User: This site on ribosome-binding factor A from Pseudomonadota mixes charged helices with exposed hydrophobic strand residues. How can a 77-residue minibinder cover the greasy parts while satisfying the charges?

Target: MRGVDRTRRVGELIRRELASIIARVLTDRALGFISITAVLMSRDLQRARIFVTCLAAQKEHNAVVSQLNEQAAELRRALGSSLNLRRTPELTFEYDASIARGARLSRIIDELELDTREEEDGA

Starting binder: DDVDAWMRVRLSDAEEAAERGDEEGKELLESIHDNFTEAYEYFRRMYRETGDPQNLRYVRDLRRLIRKVERLQRRMQ

The predicted pose of the binder on its target:
């Protein structure tokens, strides 16, 4: 296995565990549901970039990301305890703009379809 | 509605990942399955706590999407 596979596998482990930790630690309902869409690890495994989106939030996306970054040290400590890692990476949270952009376009399409009738196959 | 749009975008991503048929596609499918499952648990809890029927609709839609992703995963063996 190549070194890319190692960083990818560690990133997936962090993504899964961190999702659970965020749900426990960040109980502010104004944040809505926070979904982790990707974790990109540095090659030395010392830093992790955590890409998120939020759903049904009462705050702007930038405010949600700022709050996550304010609590990054606390979230990192919880992650280290849960995973028993030799060194827990530092966490930086970023909003996944690709999801937000796609969601905005879909809303526009939905509004255009109101006069013609809502489609039943999953929209 | 941002939840409906998110579900649509993630399903589209899942379908594209399945079409790729490589290891990156399989990993993305597993990630999306996790995302739908996590959202399902979140909205299920919100329905229990608030009684808002919109949360129940999200739960029903997410269960259907989880099943759809599982079918895509089986096709990628």
């Amino acid at each position: 296995m190549r070194g890319v596979d190692r960083t990818r596998r560690v990133g997936e482990l962090i993504r899964r565990e961190l999702a659970s930790i965020i749900a426990r630690v960040l109980t502010d309902r104004a944040l809505g549901f926070i979904s982790i869409t990707a974790v990109l690890m540095s090659r030395d495994l010392q830093r992790a970039r955590i890409f998120v989106t939020c759903l049904a939030a009462q705050k702007e996306h930038n405010a949600v990301v700022s709050q996550l970054n304010e609590q990054a040290a606390e979230l990192r400590r919880a992650l280290g305890s849960s995973l028993n890692l030799r060194r827990t990476p530092e966490l930086t949270f970023e909003y996944d703009a690709s999801i937000a952009r796609g969601a905005r376009l879909s809303r526009i399409i939905d509004e255009l379809e109101l006069d013609t009738r809502e489609e039943e196959d999953g929209a | 509605d941002d939840v409906d749009a998110w579900m649509r975008v993630r399903l589209s991503d899942a379908e594209e990942a399945a079409e790729r048929g490589d290891e990156e596609g399989k990993e993305l499918l597993e990630s999306i399955h996790d995302n739908f499952t996590e959202a399902y648990e979140y909205f299920r809890r919100m329905y229990r706590e608030t009684g808002d029927p919109q949360n129940l609709r999200y739960v029903r839609d997410l269960r259907r999407l989880i099943r759809k992703v599982e079918r895509l995963q089986r096709r990628m063996q």

Advisor: Initially, the binder's first helix lays W6 against target L55 and I99. Its second surrounds target F33 and pairs D34 with target R15 and R16. Every structure, gain, loss and tie here is computed rather than measured. Each design makes swaps in the reference, the best binder so far.

User: Keep, cut or indifferent on S to A at position 31?

Advisor: Cut; predicted binding worsens greatly. In helix 2, S31 grazes target R15 and T37, and alanine leaves no reliable pose. The hydroxyl may matter, though such light contacts hardly explain the loss.

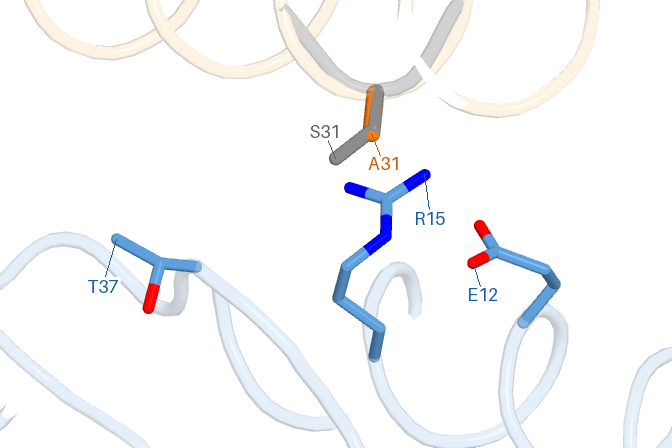
S to A at position 31 near target E12, R15 and T37, with the old side chain gray, the new orange and target residues blue. Only one of the repeated predictions is pictured each time, with dashes for its possible hydrogen bonds; the discussion ignores those that don't recur across predictions.

User: Tighter or looser after E to D at position 30, E to V at 38 and R to D at 64?

Advisor: Looser, as modelled. The shorter D30 loses the salt bridge to target R16, V38 keeps target F33 and adds S20, and position 64 stays off the interface. Binder R10 and N35 also lose contacts, but no swap can be blamed alone.

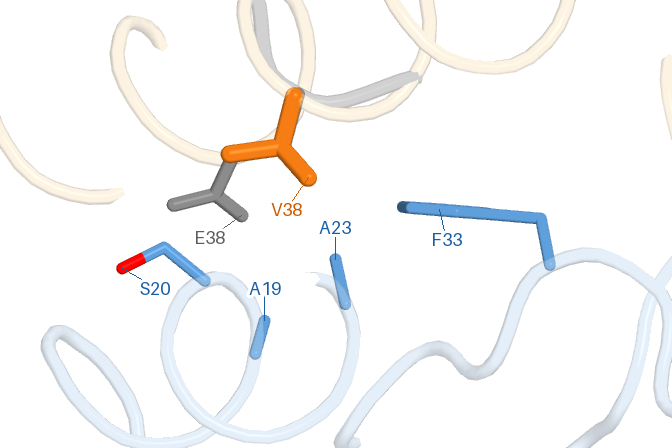
E to V at position 38, with target A19, S20, A23 and F33.

User: Would D to Y at position 1, R to L at 10 and S to D at 31 leave this binder worse at holding the target, or better?

Advisor: Worse, by prediction. Y1 gains a backbone hydrogen bond to target C54 and D31 pairs with target R15, but L10 loses arginine's packing against target I99. New contacts need not add up to improvement.

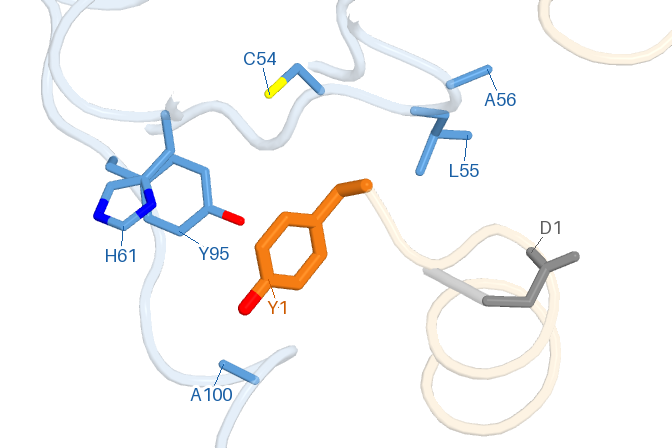
D to Y at position 1, with target C54, L55, A56, H61, Y95 and A100.

User: Is the design with E to Y at position 30, D to W at 34 and A to Y at 39 worse than the reference?

Advisor: Yes, it is predicted to be far worse, with no dependable pose. Aromatics replace the acids paired with target R15 and R16 and the methyl against target F33. Lost charge or crowding could be responsible.

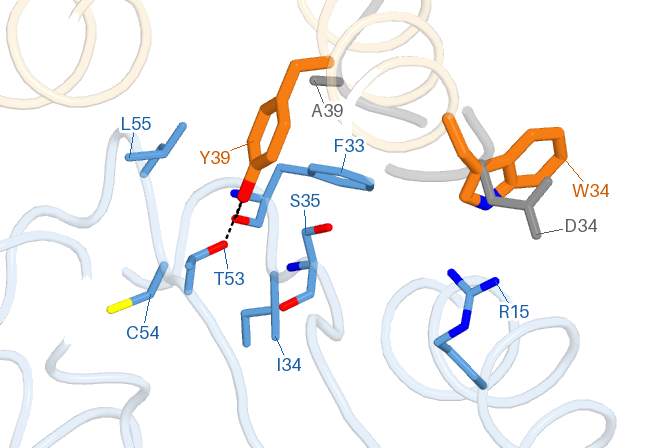
A to Y at position 39 and D to W at 34, with target residues including R15, F33 and L55.

User: How does Y to R at position 42 affect recognition?

Advisor: Predicted recognition suffers badly. The helix 2 tyrosine rests against target G32 and F33, whereas arginine leaves the binder's placement uncertain. A flexible cation probably substitutes poorly for that ring.

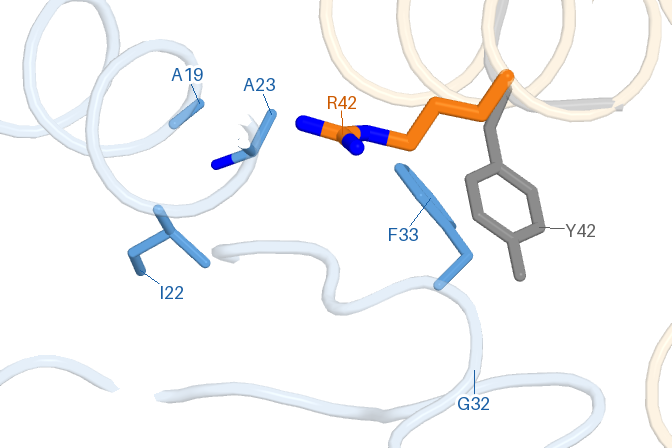
Y to R at position 42, with target A19, I22, A23, G32 and F33.

User: What is your call on A to V at position 39?

Advisor: Cut; computed binding worsens. Valine keeps target F33 and reaches L55, but binder D2 loses its hydrogen bond to target A56, and binder Y42 leaves target G32. The extra bulk may shift the binder.

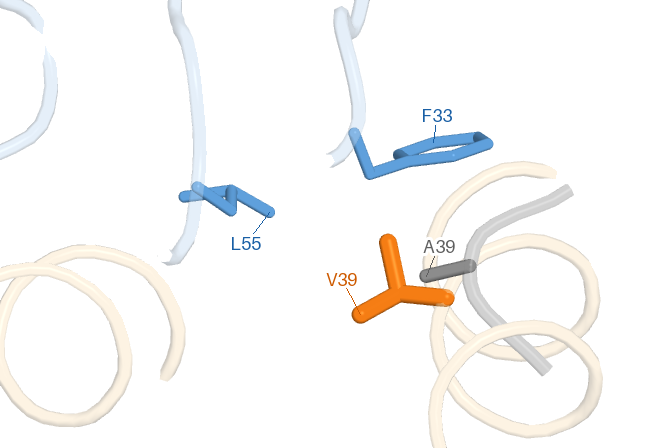
A to V at position 39, with target F33 and L55.

User: Tighter or looser with V to L at position 3?

Advisor: Much looser, by prediction. In helix 1, V3 only brushes target L55 and A56, yet leucine yields no trustworthy pose. The contacts offer no clear explanation.

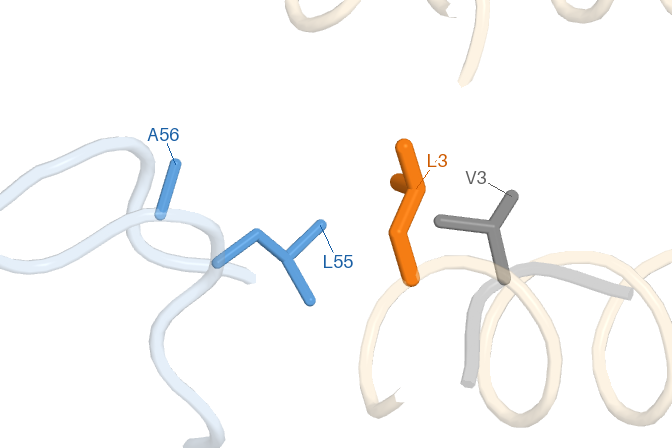
V to L at position 3, with target L55 and A56.

User: Hypothetically, would D to V at position 2 and R to K at 8 help or hurt?

Advisor: They are expected to hurt, and the pose becomes uncertain. Binder R8 has no steady partner here, while D2 hydrogen-bonds to the target A56 backbone. Valine's side chain cannot do that, making it the likelier cause.

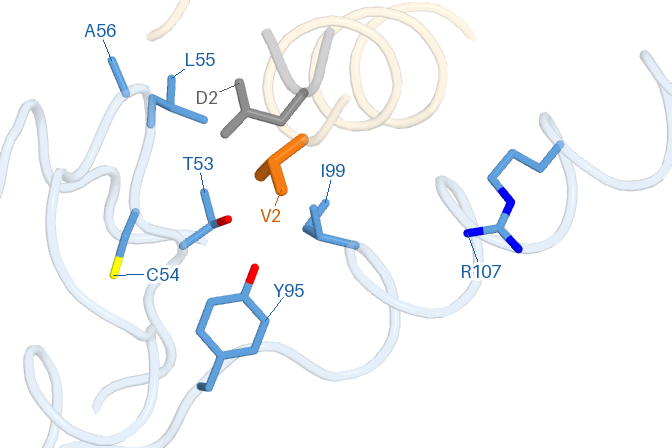
D to V at position 2, with target residues including C54, L55 and A56.

User: Is F to E at position 43 worse than the reference?

Advisor: Yes, far worse in the predictions. F43 on helix 2 only skims target A56, but glutamate gives no convincing pose. A charge may be costly in this nonpolar spot.

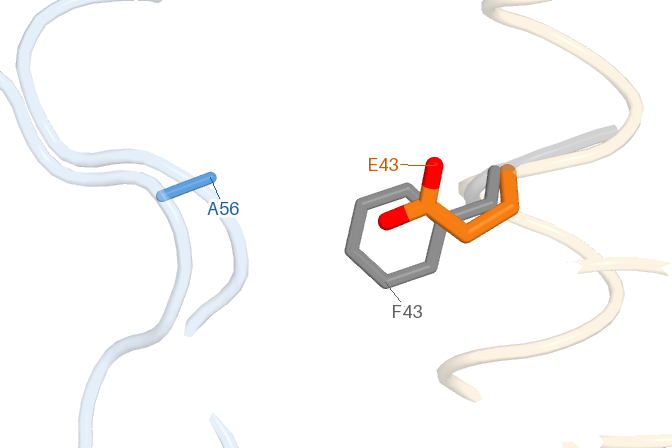
F to E at position 43, with target A56.

User: What does L to F at position 62 do to recognition?

Advisor: Predicted recognition improves, and this becomes the reference. The helix 3 leucine has no steady target contact, while the larger ring just reaches target L55. Binder W6, E24 and F43 gain contacts with target T53, R8 and A56 respectively, so the benefit may be indirect.

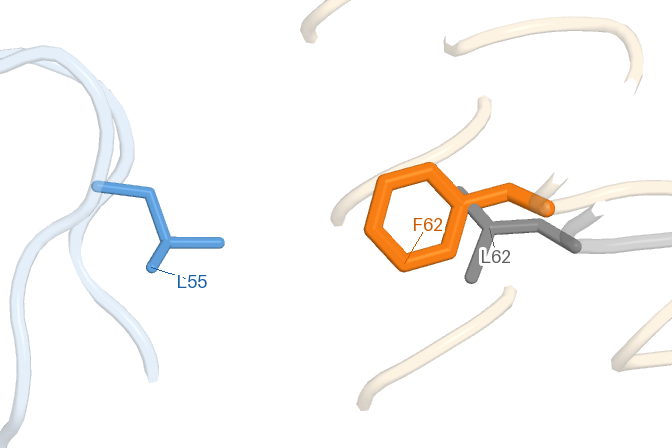
L to F at position 62, with target L55.

User: Keep or cut R to N at position 8, S to Y at 31 and D to E at 34?

Advisor: Cut; modelled binding worsens sharply, with no reliable pose. In the reference, binder R8 pairs with target D110, and binder D34 with target R15 and R16. Disturbed salt bridges or tyrosine crowding target R15 could each contribute.

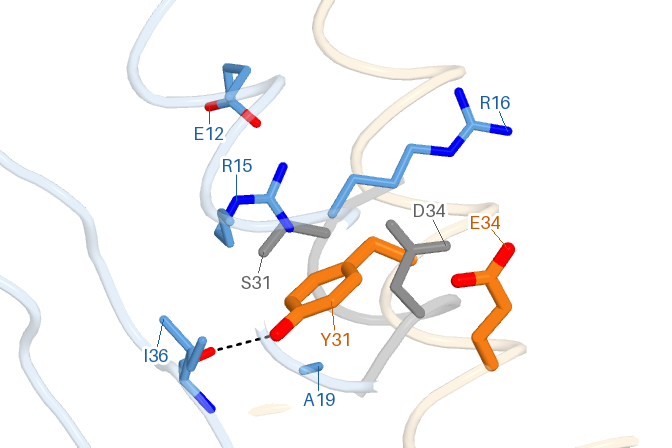
S to Y at position 31 and D to E at 34, with target E12, R15, R16, A19 and I36.

User: Tighter or looser after E to F at position 38?

Advisor: Much looser, as computed. E38 lies against target F33, but phenylalanine leaves the binder's placement unresolved. A flexible acid may fit better so near target R15.

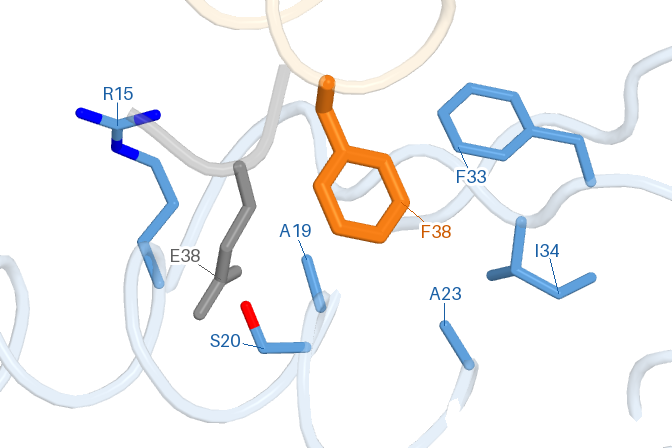
E to F at position 38, with target residues including R15, A19 and F33.

User: Suppose the binder takes W to F at position 6, E to R at 30 and S to T at 31. Would its grip on the target be worse, or better?

Advisor: Better, by prediction, so all three enter the reference. F6 gives up tryptophan's hydrogen bond to target T53 but nestles against target S35, T53 and L55. T31 retains a hydroxyl and packs more fully against target R15, while R30 loses the bridge to target R16. Credit cannot be divided among them.

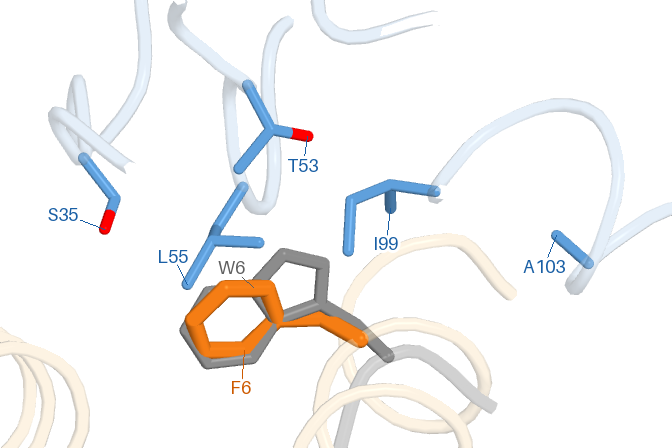
W to F at position 6, with target S35, T53, L55, I99 and A103.

User: Is R to H at position 8 worse than the reference?

Advisor: No, predicted binding is about equivalent, and the reference stays. Histidine loses arginine's hydrogen bond to target S106, suggesting that bond matters little.

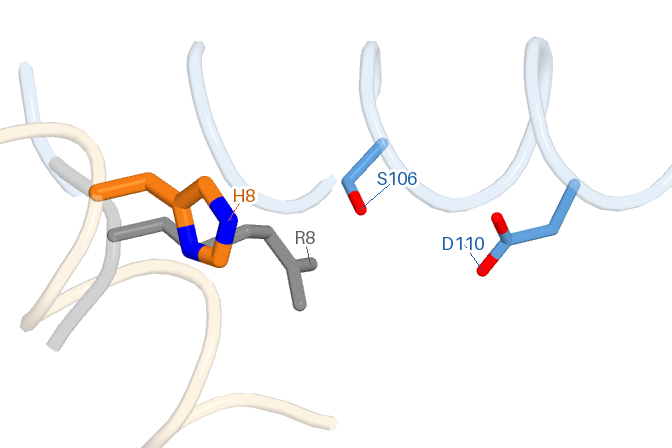
R to H at position 8, with target S106 and D110.

User: How is recognition affected by F to I at position 6 and R to Q at 8?

Advisor: Modelled recognition suffers greatly. I6 keeps target T53 and L55 but loses S35, Q8 loses target S106, and binder E27 and Y42 also shed contacts. Since histidine is tolerated at position 8, the missing ring at 6 is the stronger suspect.

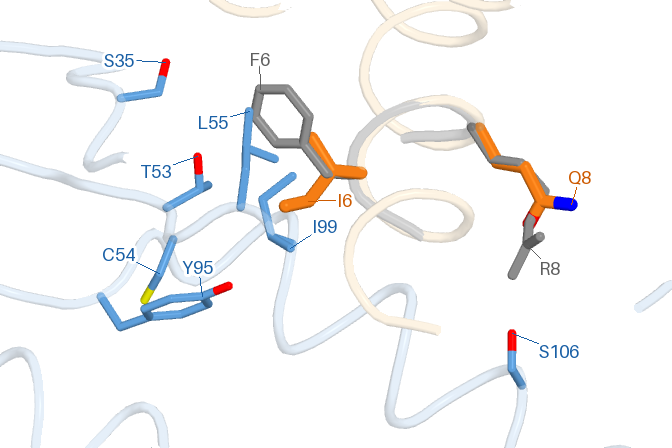
F to I at position 6 and R to Q at 8, with target residues including S35, T53, L55 and S106.

User: Your call on E to V at position 27 and A to G at 39?

Advisor: Keep both; predicted binding improves. E27 pairs with target R8 but sits near target E12, whereas valine packs against that glutamate, plausibly relieving repulsion. Glycine eases off target F33, while binder F43 gains contact with that ring and binder E38 pairs with target R15. Either swap could drive the gain.

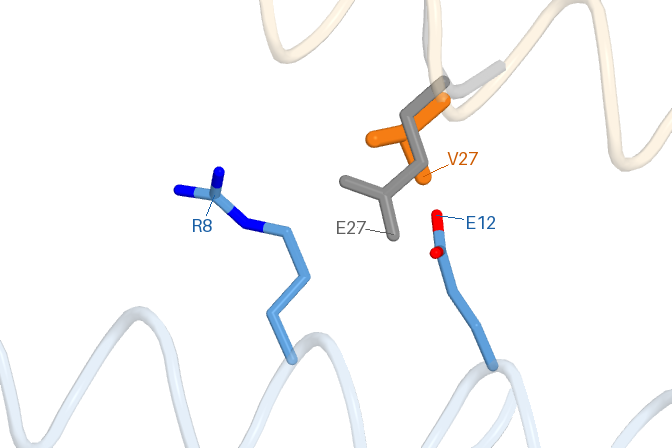
E to V at position 27, with target R8 and E12.

User: Which design is best overall, and what does this target want?

Advisor: That last one, predicted to bind far better than the start, with a confidently modelled interface. It carries F6, V27, R30, T31, G39 and F62.

Final binder: DDVDAFMRVRLSDAEEAAERGDEEGKVLLRTIHDNFTEGYEYFRRMYRETGDPQNLRYVRDFRRLIRKVERLQRRMQ

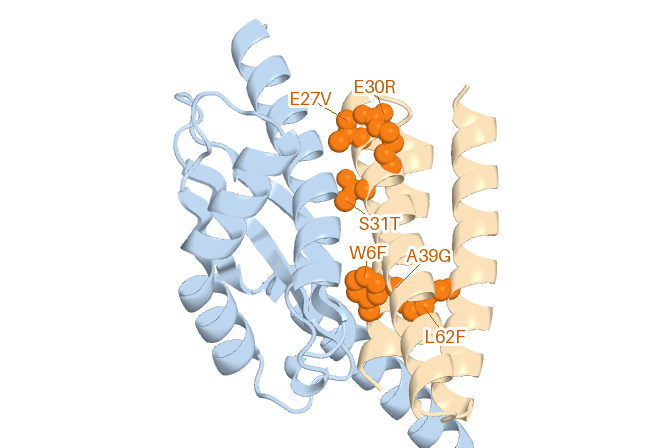
The final complex, with the target pale blue, the binder pale orange and changed side chains as orange spheres.

The predictions favor aromatics at binder position 6, against target S35, T53 and L55, and at 42 and 43, around target F33. They favor acids at 34 and 38 facing the target's R15 and R16 patch, with binder D2 and N35 hydrogen-bonding to target backbone and binder V9 and R10 covering target I99. Phenylalanine at 62 is predicted to help from the interface's edge.

Less certainly, since these swaps come in groups, they favor threonine at 31, glycine at 39, and valine at 27 and arginine at 30 beside target E12. They argue against added bulk at 3 or 39, a ring at 38, charge at 42 or 43, and losing the small hydroxyl side chain at 31.